Designing a minibinder against a YHS domain-containing protein

The target is a YHS domain-containing protein from Alphaproteobacteria, possibly just one domain of it.

Target sequence: MLFTRRLFIAASFIAFSPAIAKDVSIYTGILKGVAVGGYDVVAYFNAGKPVKGSPVFTHNYKDSEWRFASEANRALFIADPQKYEPQYGGHCAYAAARNYKASGDPQAWKIVDGKLYLNYDQSIKKIWEKNIPGEVSSADRNWPTLASKPQ

The binder is an 80-residue helical minibinder.

Starting design: QKQKELIEEFEEEFKQFKKFMKVLRRKIRKIKNGGGGGEDGEEEIEEAKDIMRMFFRQFQRRRRRFLRELRRERRRRRRQ

Modelled complex:
Amino acid sequence: MLFTRRLFIAASFIAFSPAIAKDVSIYTGILKGVAVGGYDVVAYFNAGKPVKGSPVFTHNYKDSEWRFASEANRALFIADPQKYEPQYGGHCAYAAARNYKASGDPQAWKIVDGKLYLNYDQSIKKIWEKNIPGEVSSADRNWPTLASKPQ
Amino acid sequence: QKQKELIEEFEEEFKQFKKFMKVLRRKIRKIKNGGGGGEDGEEEIEEAKDIMRMFFRQFQRRRRRFLRELRRERRRRRRQ
């Protein structure tokens, strides 16, 4: 009786609630309704560079349109979206570490331990790279709550 | 009630923005006062300025959104 009232209720519900009906976790600031400015997120992994996707090869995911440069890349994403989607929805990783939602630049990218990160621009990316473990740890801690906040 | 919530939320965001700017301005001042005129000191100052620019631009976006929402709420109240 004593243990259940305080310990479990206080610990979890508000911070991780899916109560927000619209999914605002994906960065669509470059092109309205389109994830990551229409860049093919799979291409970062298999081509090692930013590649613009085509409106011919698309998939709707988390209330956003994702574009791909080929049907093959589209199929890879559909099979395992979490493998290819950028961390923090494609928002700036540096800002996320400070509990702040800012734009991500598709050109300011890096894959670390199999995960795609974007930053605000090349200058912020260079700063972020000076302590990737610390930046990632802080952003990962902030993101569950930050994901539902508008940019 | 909605208007009050909008104002309070924006005031908290403004407070956070001012805190970020204060920290970064202090960092720049320390580098200049500590004789950081070398290439490393200049780089640290430019990095702080780049971070300040990012926060400022994102705060401007939030301020524009806040003003739009405030105007919408005031128009709704006038119609009631």

The site combines helical target residues, including Y94, I124, I127 and K130, with loops carrying Y100, S103, Y120 and the terminal Q151. The binder initially meets it mostly through helix 2. Every structure and binding effect here is a computed estimate, not a measurement.

The first mutant carries E13N, in binder helix 1. Under this edit, interaction with the target is predicted to be strongly favored. E13 has no steady contact, whereas N13 lies against target Y100 and hydrogen-bonds to it. A shorter, neutral amide apparently suits this tyrosine, even though binder Q58 and R62 stop packing against it. E13N is carried forward.

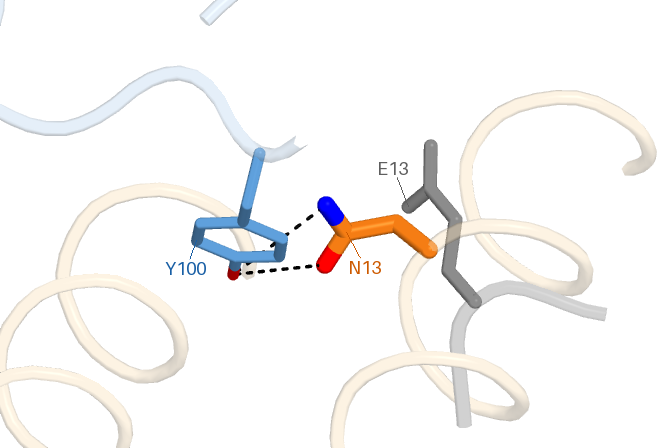
E13N beside target Y100, with the old side chain gray, the new one orange and target residues blue. Here and below, any dashes link polar atoms that lie close in one sampled model; the discussion ignores those that don't recur across predictions.

Next come N13S, R53I, M54A and F55N. Computationally, this mutant binds far worse than the best design so far. No reliable pose emerges. Binder N13 and F55 normally meet target Y100, and M54 covers target Y94, Y120 and I124, while R53 has no steady partner. Shrinking three contacting side chains plausibly removes too much, though their shares are unknown.

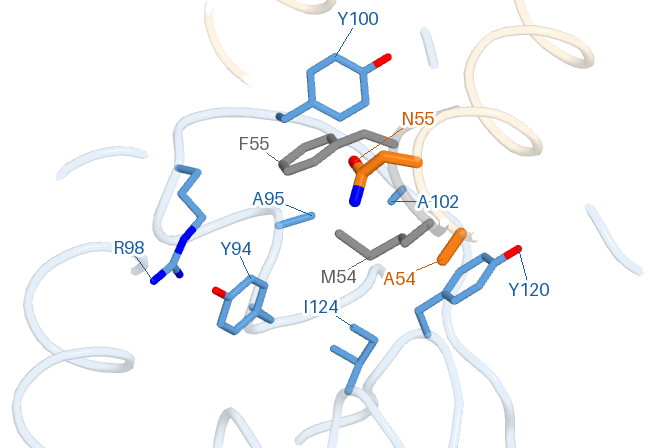
M54A and F55N laid onto the earlier pose, near target Y94, Y100, Y120 and I124.

Checked alone in silico, F55V looks like a large downgrade. The binder adopts a different pose, with valine against target Y120 and I124 instead of Y100. The phenylalanine's reach and flat ring probably help hold the original arrangement.

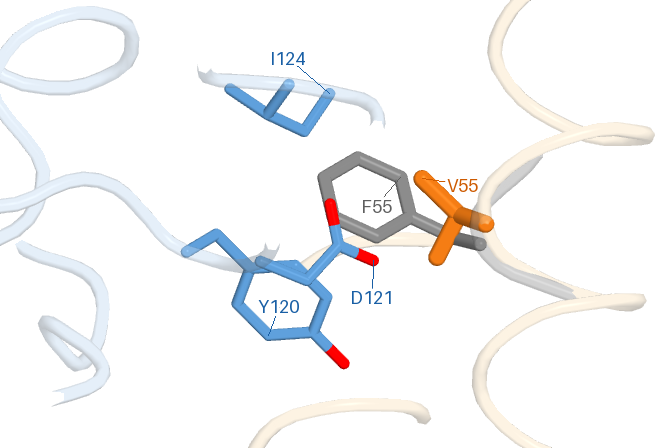
F55V near target Y120, D121 and I124, with the old binder laid onto the mutant's pose.

The short version for E47D, F55I, R61D and R62D: likely much worse binding. Binder D47 keeps the salt bridge to target K130, and I55 still meets Y100, but N13 loses that tyrosine. The replaced arginines had only grazed the target. Losing the ring or adding negative charge could each be responsible.

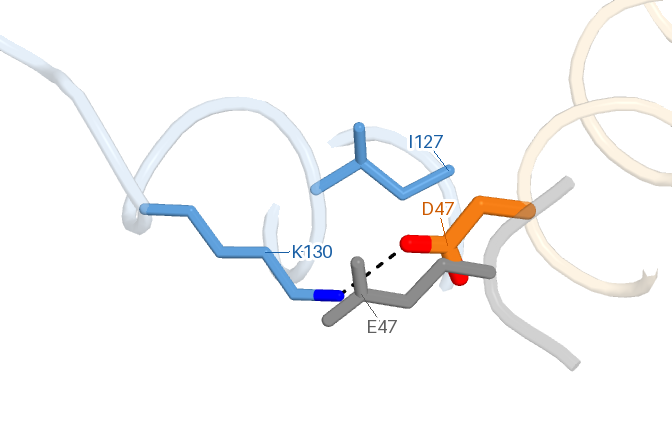
E47D beside target I127 and K130.

The model suggests that R57H leaves affinity about where it was. Histidine hydrogen-bonds to target Y120, which the arginine only brushes, but binder Q58 loses its bond to target Q151. The changes may cancel, and the edit is not kept.

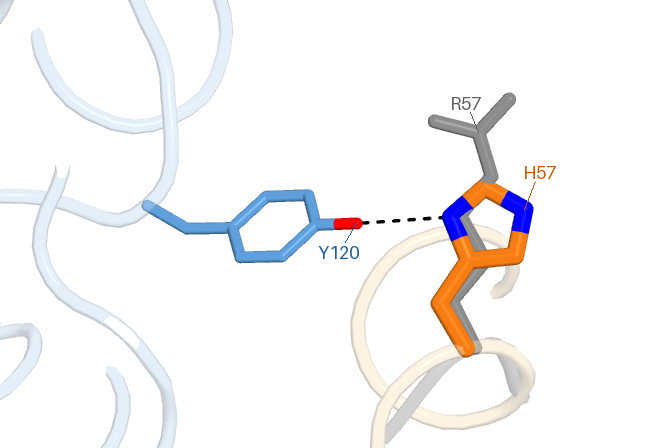
R57H beside target Y120.

With E43P, E47Q, I51V and F55Y, interaction is predicted to be strongly disfavored. The mutant has no dependable pose. It removes both acids that pair with target K130, shortens the side chain touching Y94 and I127, and adds a hydroxyl to the ring facing Y100. Proline can also disrupt a helix, so there are several suspects.

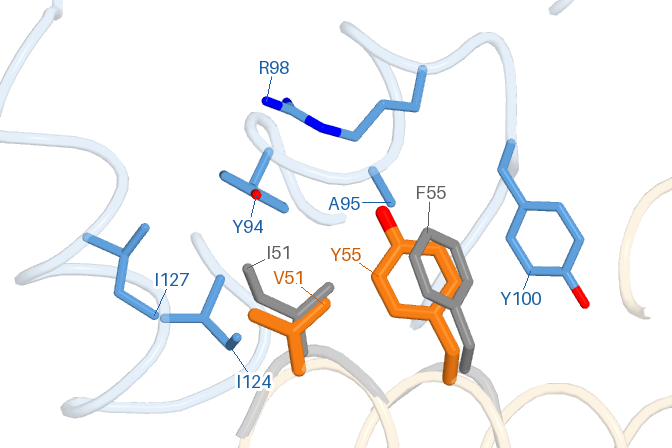
I51V and F55Y laid onto the earlier pose, near target Y94, Y100 and I127.

Computationally, the binder carrying M54I compares very unfavorably with the best design so far. Methionine spans target Y94, Y120 and I124, while isoleucine reaches only I124. The pose shifts, and binder N13 and Q16 lose their hold on target Y100 and N99. Being hydrophobic seems insufficient here without a long, flexible chain.

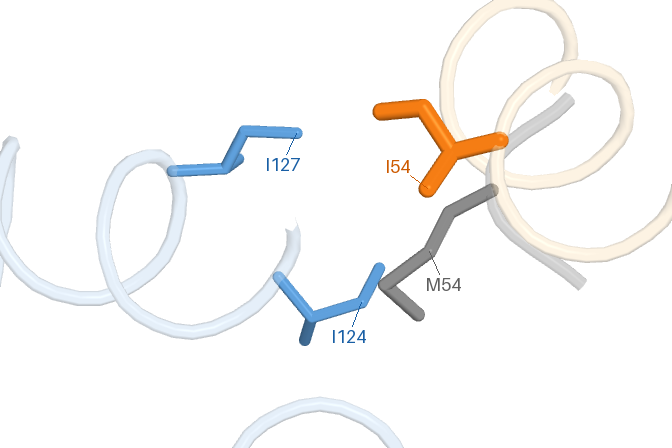
M54I near target I124 and I127, with the old binder laid onto the mutant's pose.

In silico, E47F looks like a major step down. No convincing pose remains. The glutamate rests on target I127 and pairs with K130. Phenylalanine cannot form that salt bridge, and its bulk may not fit.

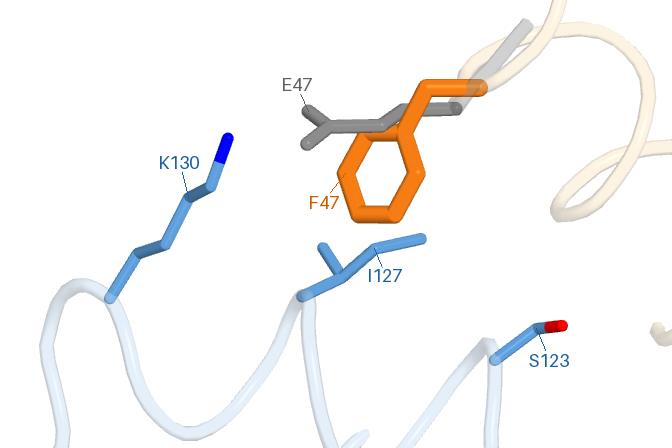
E47F laid onto the earlier pose, near target S123, I127 and K130.

For F20Y, E43K, I51M and R61K, the short version is likely worse binding. Binder K43 gives up the salt bridge to target K130, Y20 keeps Y100 but loses R98, and K61 only skims Y120. M51 leaves I127 and extends toward A95, R98 and Y100. The pose moves and N13 loses Y100, so the new contacts apparently fail to repay the old.

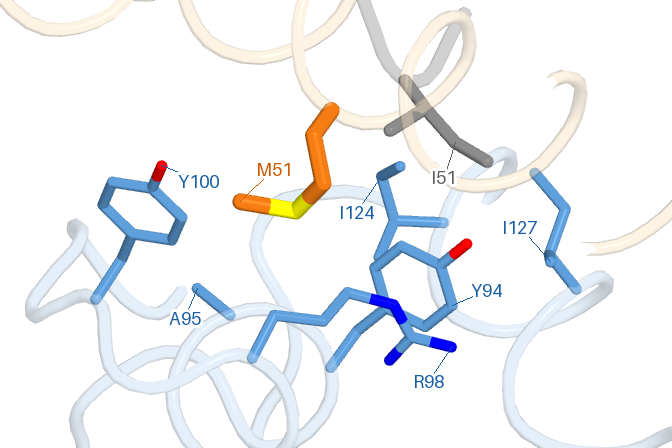
I51M among target Y94, A95, R98, Y100 and I127.

The model suggests that Q58L leaves affinity far lower than before. The glutamine hydrogen-bonds to target S103 and Q151. Leucine cannot, and settles against Y100 and A102, while binder N13 loses Y100. A bulky nonpolar group may intrude on that pairing as well as forfeiting the bonds.

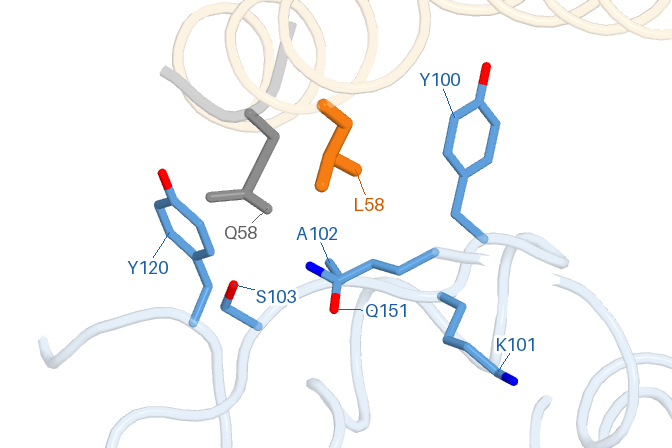
Q58L near target Y100, A102, S103 and Q151.

Under E9Q, I51M, M54V and R62K, interaction is expected to be heavily disfavored. The binder finds no credible pose. E9 and R62 only graze the target's tail, so suspicion falls on the two edits facing its hydrophobic patch. Valine at 54 is short and branched like isoleucine, but is not tested alone.

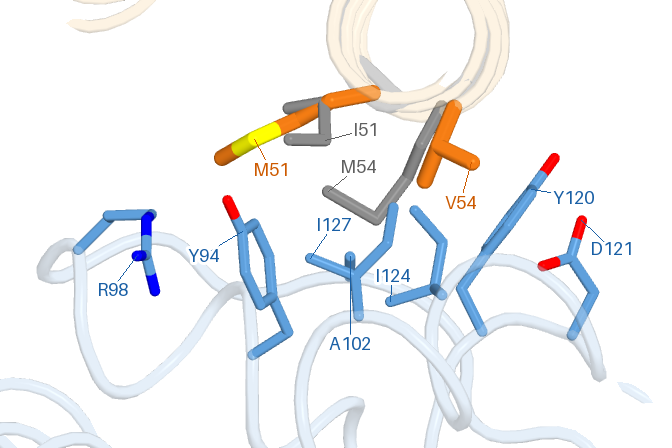
I51M and M54V laid onto the earlier pose, near target Y94, Y120, I124 and I127.

Computationally, the binder with E47D alone binds comparably to the best design so far. Aspartate keeps both target I127 and the K130 salt bridge, although binder Q58 loses its bond to Q151. Charge seems to matter more than length at 47. This mutant is not carried forward.

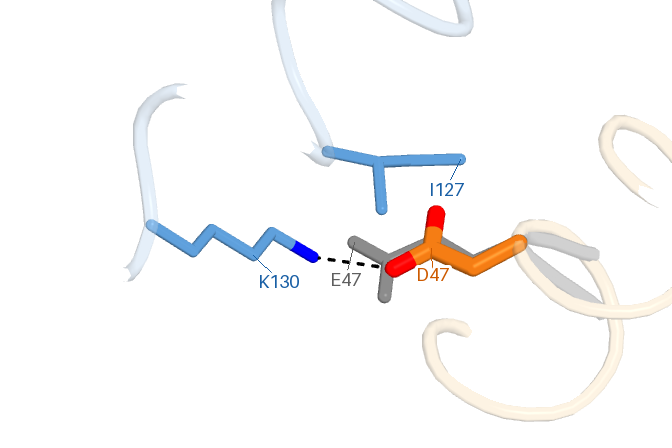
E47D beside target I127 and K130.

Checked in silico, the combination of E9L, R53N, M54V and R57W looks like a steep downgrade. Binder L9 gains packing on target P150, but N53 and W57 find no steady partner and V54 loses Y94. As with M54I, the pose shifts and N13 and Q16 lose their hydrogen bonds, which suggests position 54 without proving it.

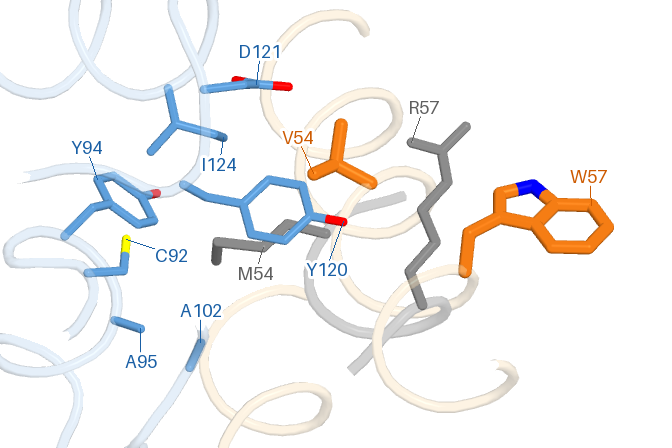
M54V and R57W near target Y94, Y120 and I124.

In short, F20N, E47D, Q58E and R65N together give likely better binding. Binder N20 trades packing on target R98 and Y100 for a hydrogen bond to the R98 backbone. E58 retains the bonds to S103 and Q151, D47 keeps K130, and N65 just brushes Q151. Binder E12 gains a salt bridge to target K149, and Q16 now bonds to R98 and the N99 side chain. Better polar pairing along helix 1 may explain the gain, but no single edit can be credited. All four are carried forward.

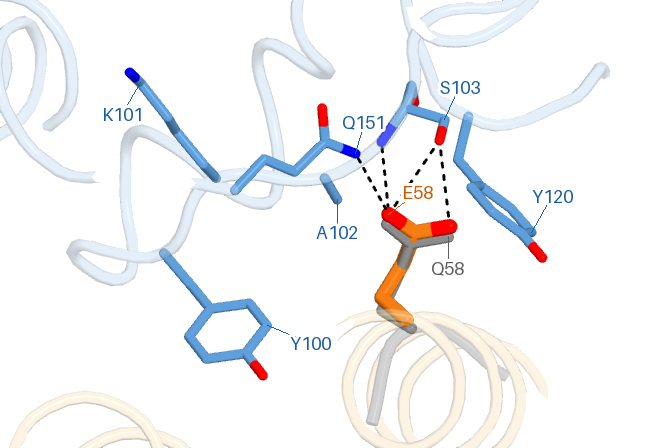
Q58E near target A102, S103, Y120 and Q151.

The model suggests that G37K, D50A, E58A and R61A leave affinity essentially unchanged. The binder loses the D50 hydrogen bond to target S123 and the E58 bonds to S103 and Q151, while K37 and A61 make no steady contact. A58 rests on Y100 and A102, and binder M54 also reaches A102, perhaps compensating. The edits are not kept.

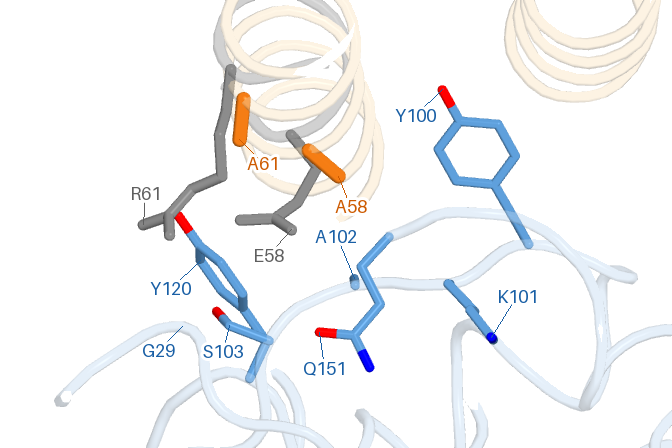
E58A and R61A near target Y100, A102, S103 and Q151.

Under R29A, D50A, E58A and R62A, interaction is predicted to be largely unaffected. The same hydrogen bonds disappear, along with binder R62's packing on target P150 and Q151, though R61 and N65 now engage Q151. Position 29 stays clear of the interface. The bonds from 50 and 58 again look dispensable, and the best design so far stands.

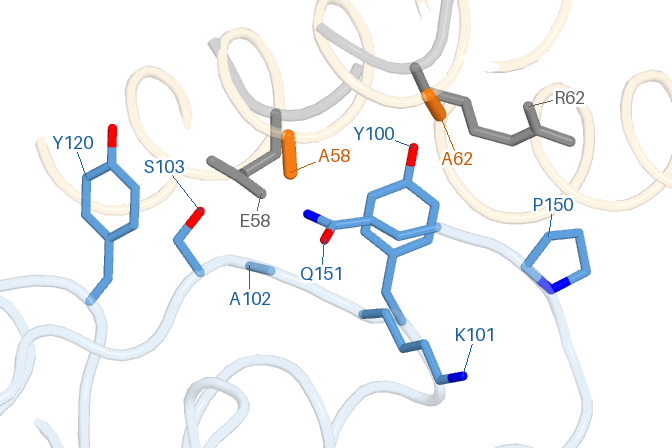
E58A and R62A near target Y100, A102, P150 and Q151.

Computationally, the binder carrying E58D fares far worse than the best design so far. Aspartate still hydrogen-bonds to target S103 and Q151, and adds a bond to Y120, but the pose shifts. Binder E9, E12 and N13 lose contacts with P150, K149 and Y100. Since alanine is tolerated in the combinations above, the shorter acid may do harm by pulling the binder out of place to reach its partners.

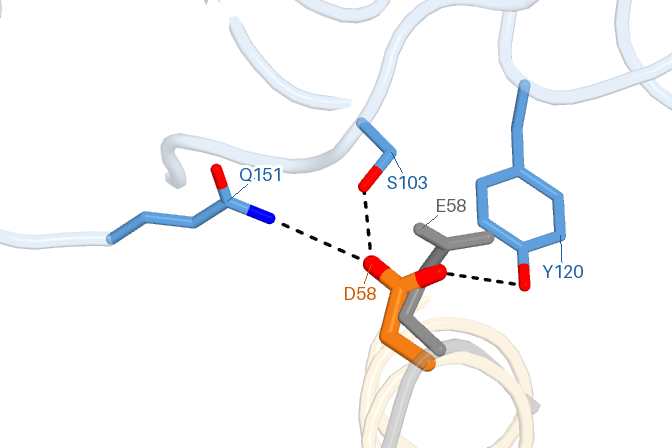
E58D near target S103, Y120 and Q151, with the old binder laid onto the mutant's pose.

The best design overall carries E13N, F20N, E47D, Q58E and R65N. It has a confidently modelled interface and is predicted to bind far better than the start.

Final design: QKQKELIEEFEENFKQFKKNMKVLRRKIRKIKNGGGGGEDGEEEIEDAKDIMRMFFREFQRRRRNFLRELRRERRRRRRQ

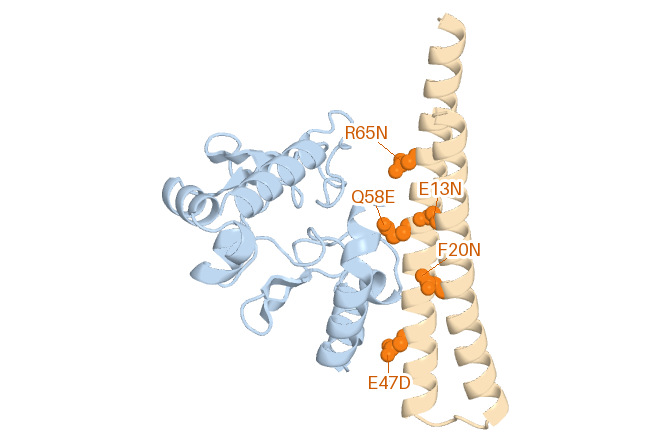
The final complex, with the target pale blue, the binder pale orange and side chains that differ from the start as orange spheres.

The predictions favor a hydrophobic center on binder helix 2: a long, flexible methionine at 54 against target Y120 and I124, and phenylalanine at 55 against Y100. Isoleucine at 51 covers target Y94 and I127, though it is never varied alone. On helix 1 they favor asparagine at 13 for target Y100, a pairing lost in many of the poorer mutants. The best design supports it with amides at 16 and 20 facing R98 and N99, and an acid at 12 facing K149.

Target K130 is best met by an acid of either length at binder position 47, with E43 alongside. Position 58 suits glutamate or glutamine, and accepts alanine in the combinations tried, while 50, 57, 61 and 62 allow some substitution. The predictions argue against short, branched side chains at 54 or 55, phenylalanine at 47, leucine or aspartate at 58, and new contacts that come at the cost of helix 1's hold on the target.